# A helical minibinder on the surface of a DUF2787 protein

The surface covered by the binder centred on a target helix rich in aromatic and aliphatic side chains, bordered by strands and loops that offered hydrogen-bonding groups. It belonged to a DUF2787 domain-containing protein from Vibrionales, and its partner was a 63-residue minibinder. All structures and outcomes described here were computed, and none was measured in the laboratory.

Target sequence: MSINTPVKTLFSKCSLPISVKLQTALLKHINTQSNQSGNHFTLNFRDTTYSAEAGGYHPVEIALQKDSAERWSIIYITDFAYMGNYYPELERSVDFDIGNNMAFFTGVGWQAIDAYGVNDFYKIWESNFLSYLDMESYDQIEVSS

Starting binder sequence: MRTREEEEESLRDFLRTLAELLGNTGKDFTVEEALELYRKILGTDEPPVISEEFIEELERLKR

In silico complex, binder last:
Amino acid sequence: MSINTPVKTLFSKCSLPISVKLQTALLKHINTQSNQSGNHFTLNFRDTTYSAEAGGYHPVEIALQKDSAERWSIIYITDFAYMGNYYPELERSVDFDIGNNMAFFTGVGWQAIDAYGVNDFYKIWESNFLSYLDMESYDQIEVSS
Amino acid sequence: MRTREEEEESLRDFLRTLAELLGNTGKDFTVEEALELYRKILGTDEPPVISEEFIEELERLKR
């Protein structure tokens, strides 16, 4: 039949408007860096020069799971930033905790993931993250399982 | 119940977060856009009374 099975049909439904571009990029990294048969994958996107002093690109962690029907789910997307005055520590800045139906935003706290406006923030975050991928801003992308 | 000072601090934190997320792409947003997004996420229909002084403060934080 079709030689172009849409990547979106490989993923479970989600309330966040996750783009096909993101889905494609995540599977590409998993398939390129992982030999295997796991059901759970964590991708860590790092700018190794990022620091509280120099700034840079925030670390991003994205977790995925594949079910017994070979369908993918994104479990969470977490963006981290250094926070604090004298002793900055790397902490969660934004978190789309899809597995628990919650979203976190610094300044707001935890909200239900379907709260009005969470989808709008997600689109901003995703568009920005995909731009960083296109610019090759992350000098280290690690897949673990 | 949140005080005016607590809400202003939350708004500063939220705006700073958004500015840091976007700072490396050259993408921009207005303070008004950030405030609208903040209210949507909190799920409140009541616009807070925001002074011109605080708006100017938020503009400085954005830069």
């Amino acid at each position: 039949m079709s030689i172009n099975t849409p990547v979106k049909t490989l993923f479970s439904k989600c309330s966040l408007p996750i783009s096909v571009k993101l889905q494609t990029a995540l599977l590409k990294h998993i398939n390129t860096q992982s030999n295997q048969s796991g059901n759970h994958f964590t991708l860590n996107f790092r700018d190794t020069t990022y620091s509280a002093e120099a700034g840079g690109y925030h670390p991003v962690e994205i977790a995925l799971q594949k079910d017994s029907a070979e369908r993918w789910s994104i479990i969470y997307i977490t963006d981290f930033a250094y926070m604090g005055n004298y002793y900055p520590e790397l902490e969660r800045s934004v978190d789309f905790d899809i597995g628990n139906n919650m979203a976190f935003f610094t300044g707001v706290g935890w909200q239900a993931i379907d709260a009005y406006g969470v989808n709008d923030f997600y689109k901003i975050w995703e568009s920005n993250f995909l731009s960083y991928l296109d610019m090759e801003s992350y000098d280290q992308i690690e897949v673990s399982s | 119940m949140r005080t005016r000072e607590e809400e202003e601090e939350s708004l500063r934190d939220f705006l700073r977060t958004l500015a840091e997320l976007l700072g490396n792409t050259g993408k921009d947003f207005t303070v008004e856009e950030a405030l609208e997004l903040y209210r949507k996420i909190l799920g409140t229909d009541e616009p807070p009374v925001i002074s011109e002084e605080f708006i100017e403060e938020l503009e400085r934080l954005k830069r």

In the starting design, F14, L18 and L21 from the binder's first helix and L37 and I41 from its second gathered around target F121. Binder N24, T25 and K27, in the connecting loop, supplied hydrogen bonds. In each round, a script applied mutations to the best design so far, called the reference. Mutations always refer to the binder.

## Round 1: S10A/E20D/I41V

S10A/E20D/I41V left predicted affinity about the same, and the starting design remained the reference. Alanine at position 10 gave up serine's hydrogen bond to the backbone of target G107, while D20 gained one to target H58. In the second helix, valine kept isoleucine's packing partners but lost the backbone hydrogen bond with target Y116. These changes may have offset one another, or each may have mattered little.

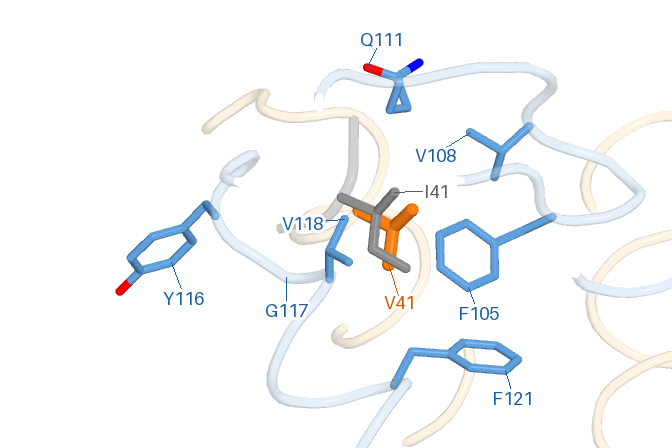
I41V, with the old side chain gray, the new one orange, and target residues including F105, V108, Y116 and F121 blue. In every panel, a dashed line is a polar contact in that particular model; the text counts only contacts that most of the models share.

## Round 2: T25D/L37Q/I41H

With T25D/L37Q/I41H, predicted affinity decreased sharply. The binder could not be placed reliably, so its new contacts were unknown. In the reference, L37 and I41 lay against target G117 and F121, and T25 hydrogen-bonded to target N128. Putting polar side chains on a nonpolar patch was a plausible cause, although the new charge in the loop could have contributed.

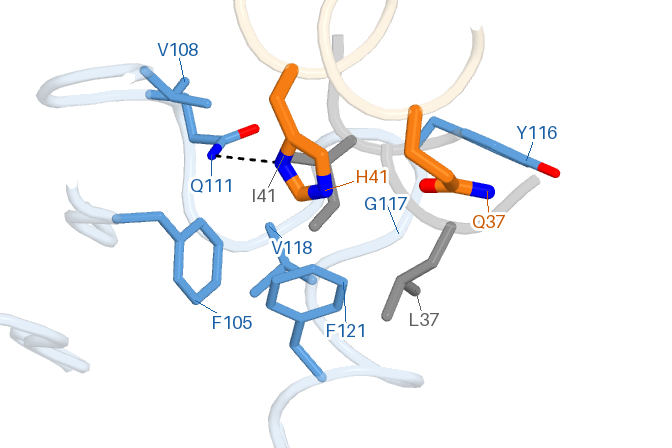
I41H and L37Q beside target F105, V108, G117 and F121.

## Round 3: L21M/L37I

Predicted affinity decreased with L21M/L37I. Methionine preserved leucine's contacts with target F121 and W125 and also reached I124. Isoleucine at position 37 still met target F121 but lost G117. Isoleucine branches closer to the backbone than leucine and may have fitted this helical site less well, but the two mutations could not be judged separately.

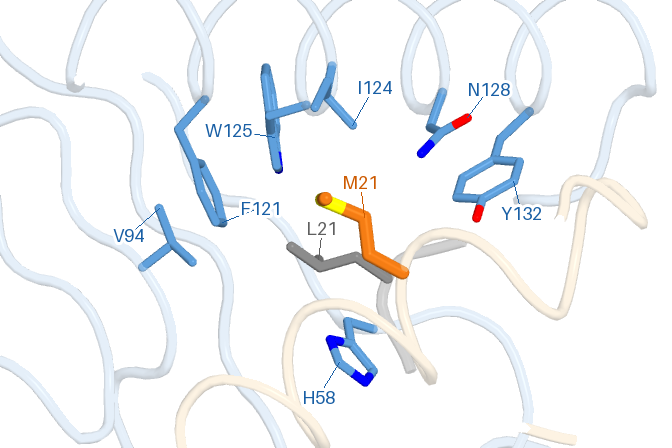
L21M among target F121, I124, W125 and N128.

## Round 4: T17S/L18F

T17S/L18F increased predicted affinity and became the reference. Both positions lay in the first helix. T17 had only grazed the target, whereas serine hydrogen-bonded to target S93 and rested against T106. Phenylalanine at position 18 kept the contact with target F121 and extended to I124. The gain could have come from a better-placed hydroxyl, from broader nonpolar coverage by the ring, or from both.

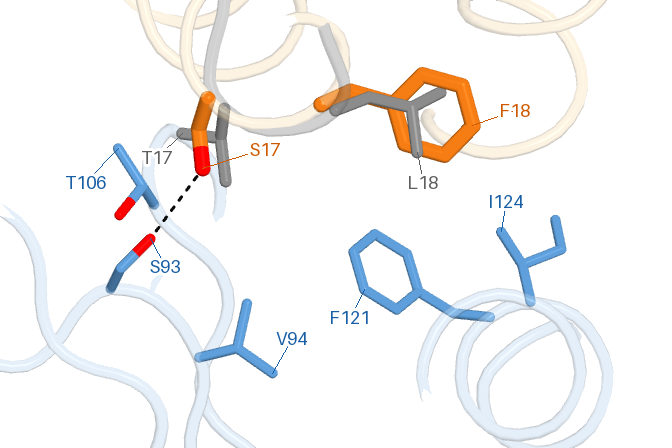
T17S and L18F with target S93, T106, F121 and I124.

## Round 5: T25S/I41L

An increase in predicted affinity followed T25S/I41L, and both mutations were carried forward. In the loop, serine reproduced threonine's hydrogen bond to target N128 and its packing against Y132. Leucine at position 41 retained target F105, V108 and G117 but exchanged F121 for V118, and a backbone hydrogen bond to Q111 replaced the one with Y116. This rearrangement suggested that leucine's shape suited the site better, though it was not tested apart from T25S.

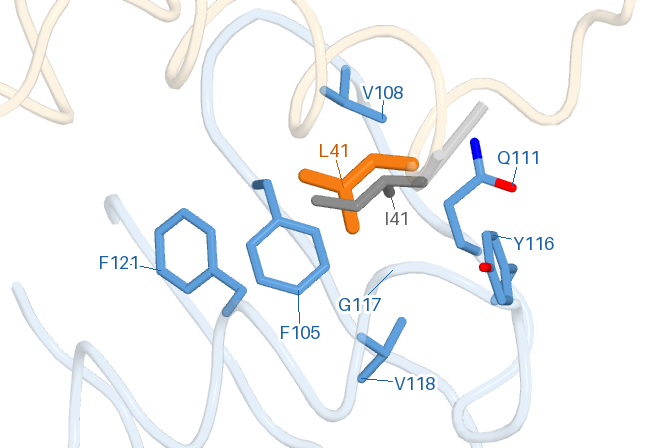
I41L near target F105, V108, Q111, G117 and V118.

## Round 6: L21M/L37I

Applied to the updated reference, L21M/L37I again decreased predicted affinity. M21 lay against target F121 and W125, and I37 against F121, just as the leucines had. The contacts therefore did not explain the loss.

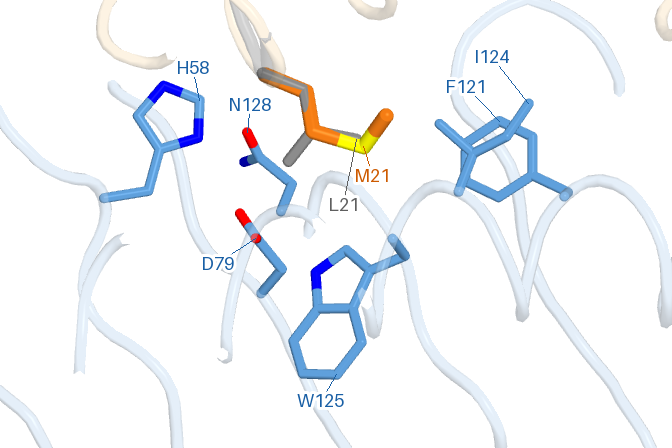
L21M alongside target H58, F121, W125 and N128.

## Round 7: L21M/K27V

The pair L21M/K27V brought a decrease in predicted affinity. Methionine kept leucine's partners. In the loop, K27 had only brushed target S127 and N128 in this reference, and valine brushed N128 alone. So small a difference offered no clear explanation, although a short, branched side chain might have altered the loop's preferred shape.

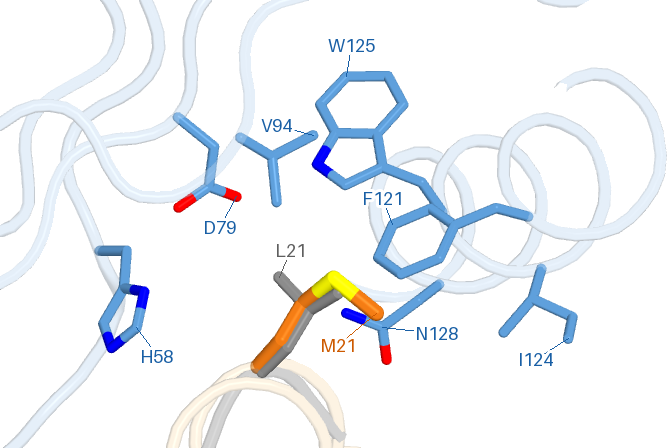
L21M with target V94, F121, I124 and W125.

## Round 8: L21M/T44L

Predicted affinity held steady with L21M/T44L, and the reference was retained. Position 21 kept its contacts, and loop position 44 had no lasting contact with the target as either residue. Elsewhere, binder L37 gained packing against target D120, while binder K40 lost it against G117. Methionine was thus tolerated at position 21 in this combination, hinting that its companions had contributed to the earlier decreases.

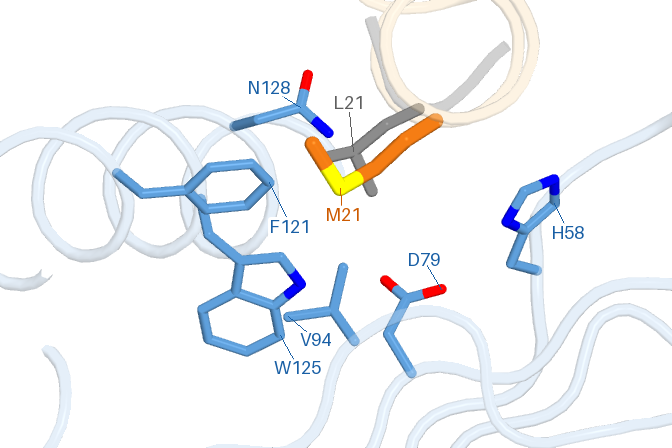
L21M beside target V94, F121, W125 and N128.

## Round 9: D13A/L37I

D13A/L37I decreased predicted affinity. Position 13, in the first helix, stayed at the fringe of target T106 and G107, and position 37 still met target F121. Binder L42, however, lost its contact with target V108. The cause was uncertain, but L37I had now accompanied a decrease both with and without L21M.

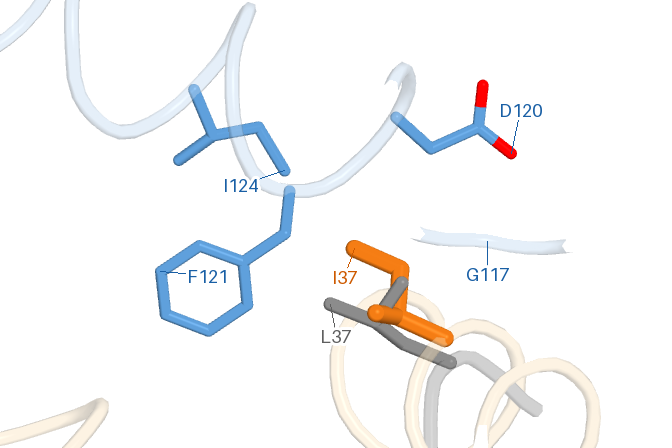
L37I with target G117, D120, F121 and I124.

## Round 10: L21E/S25T/Y38S

A large decrease in predicted affinity came with L21E/S25T/Y38S, and no dependable bound arrangement emerged. L21 had covered target F121 and W125, an aromatic environment in which a carboxylate would probably be costly to bury. Y38S also removed the ring that had rested on target V108. S25T seemed the least likely cause, since threonine had been accommodated there in the starting design.

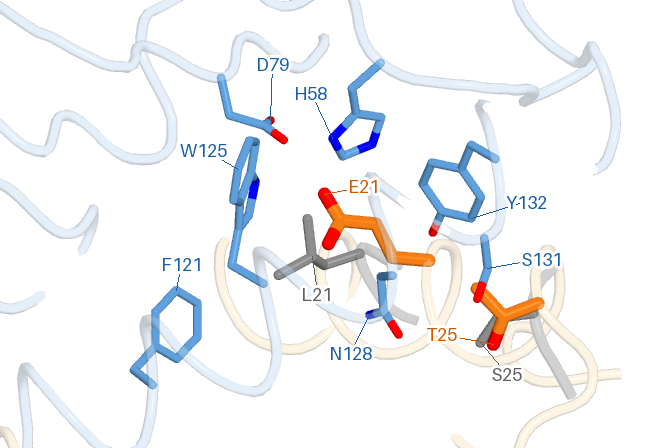
L21E and S25T near target F121, W125, N128 and Y132.

## Round 11: D13A/E20D/I55R

Predicted affinity increased with D13A/E20D/I55R, which became the reference. E20 had scarcely reached target H58, whereas the shorter aspartate hydrogen-bonded to it. A13 remained peripheral, position 55 in the third helix made no persistent target contact before or after, and binder L42 lost target V108.

The new hydrogen bond may have helped, but it had also formed in round 1 without a net gain. Removing a negative charge and adding a positive one could have mattered too. The loss of the L42 contact here made it a doubtful explanation for round 9.

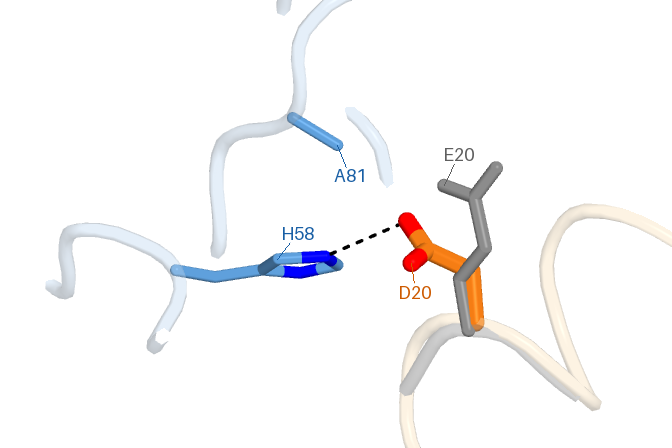
E20D beside target H58 and A81.

## Round 12: S17V/S25R/L41I

S17V/S25R/L41I produced a steep decrease in predicted affinity. Valine, lacking a hydroxyl, lost the hydrogen bond to target S93. Arginine at position 25 bonded to target S127 in place of N128 and Y132, and neighbouring binder N24 lost its hold on target G56, Y57 and Y132, suggesting that the bulky residue displaced the loop. I41 returned to target F121 and Y116 at the expense of V118. With several regions disturbed together, new packing by binder S10 and L42 evidently did not compensate.

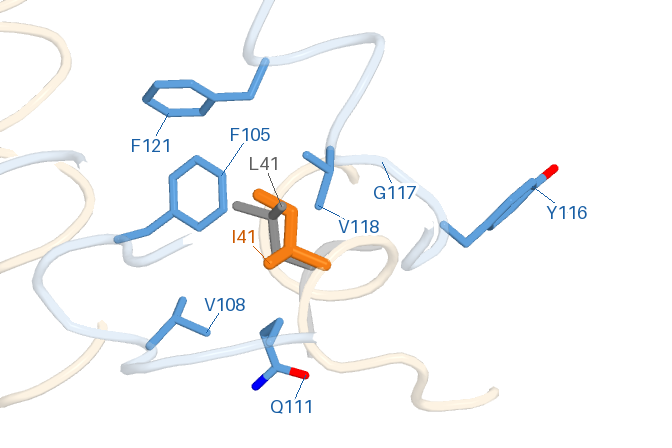
L41I among target F105, V108, Y116, V118 and F121.

## Round 13: N24D/L37I

With N24D/L37I, predicted affinity decreased. N24 had hydrogen-bonded to the backbone of target G56 and nestled against Y57 and Y132, but aspartate held no stable contact. Asparagine's amide can donate a hydrogen bond whereas a carboxylate cannot, which may explain the difference. A backbone hydrogen bond to target Y132 also shifted from binder S25 to L22. Meanwhile, I37 only skimmed target F121 and I124, so either mutation could have contributed.

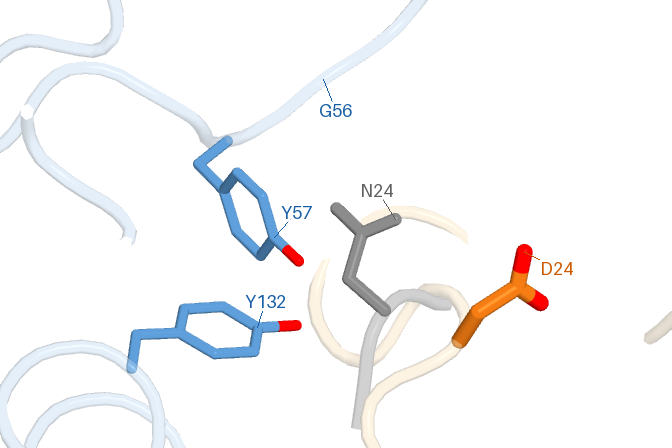
N24D with target G56, Y57 and Y132.

## Round 14: G23R/F29V

G23R/F29V made no appreciable difference to predicted affinity and was not retained. Position 23, at the end of the first helix, remained in glancing contact with target Y132, and loop position 29 had no steady partner on the target. Binder S25 lost its hydrogen bond to target N128 and its packing against Y132, and binder K27 lost its bond to S127, while binder L41 gained a backbone bond to Q111. Those loop contacts appeared to be dispensable or replaceable here.

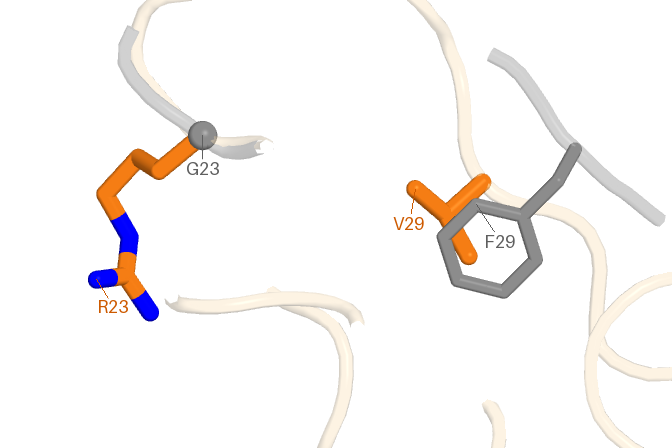
G23R and F29V, with no target residue near enough to be drawn.

## Round 15: L21M/L61R

Predicted affinity was essentially unchanged by L21M/L61R, so the reference stood. Methionine again matched leucine's contacts, and position 61 in the third helix did not engage the target in either form. Binder S10 gained packing against target G107 without evident benefit. As in round 8, methionine seemed acceptable when its companion mutation lay outside the interface.

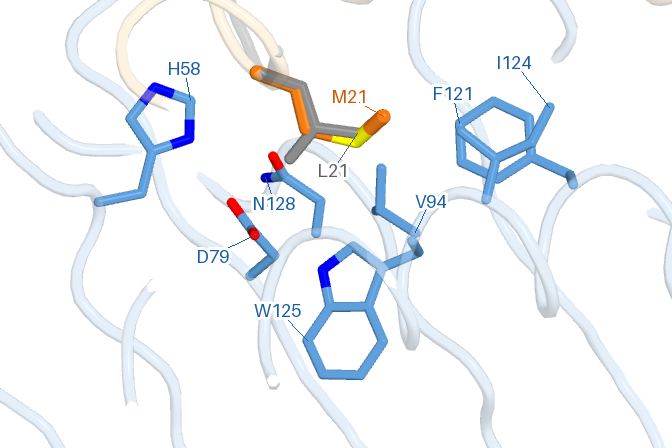
L21M near target H58, F121, I124 and W125.

## Round 16: L21F/L37Y/K40Y

L21F/L37Y/K40Y greatly decreased predicted affinity and left the binder without a reliable position on the target. Aromatic rings replaced two leucines that had lain against target F121 and may have overcrowded that site. K40Y also removed the charge that had formed a salt bridge with target D120. The separate costs could not be resolved.

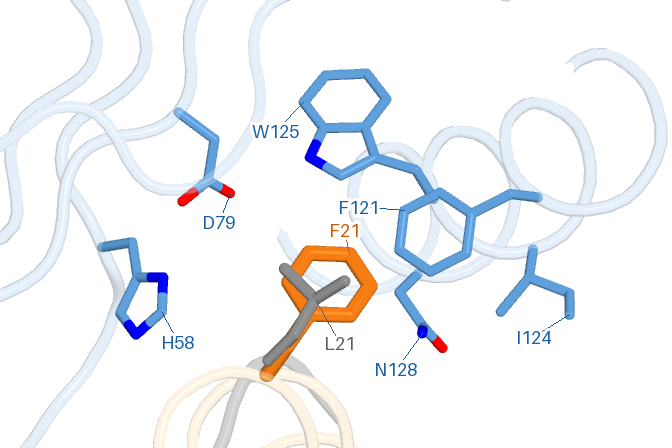
L21F beside target H58, F121, W125 and N128.

## The final design and what the target favored

The best design was the reference established in round 11, carrying D13A/T17S/L18F/E20D/T25S/I41L/I55R. Its predicted affinity was far higher than that of the starting design, and its interface was modelled with confidence.

Final binder sequence: MRTREEEEESLRAFLRSFADLLGNSGKDFTVEEALELYRKLLGTDEPPVISEEFREELERLKR

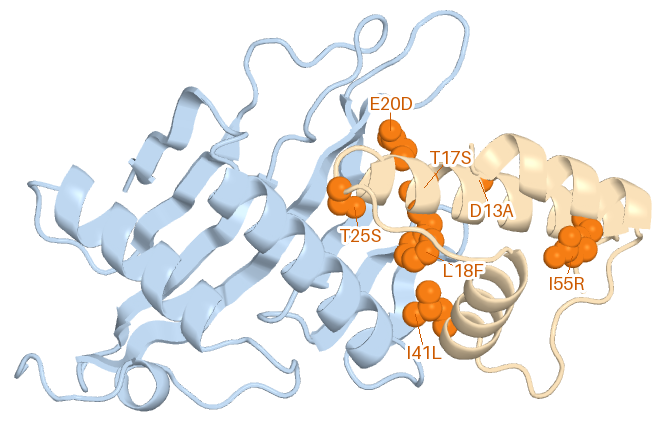
The final complex, with the target pale blue, the binder pale orange, and side chains that differ from the start as orange spheres.

The predictions favored a nonpolar core around target F121, formed by binder F14, F18, L21 and L37 and extended by L22 on target I124. Beside it, binder L41 covered target F105, V108, G117 and V118, with binder Y38 also on V108. Shape appeared to matter: the best design had leucine at positions 21, 37 and 41, methionine at 21 was at best neutral, and every combination containing L37I decreased predicted affinity.

Around this core, the favored design used short polar side chains, pairing binder S17 with target S93, D20 with H58, N24 with the G56 backbone and S25 with N128, while binder K40 met the charge of target D120. The predictions disfavored combinations that put polar or charged residues into the core, placed aromatic rings at positions 21 and 37, removed the hydroxyl at 17, or brought charge to 24 or 25. Because mutations always came in groups, each of these preferences remained an inference.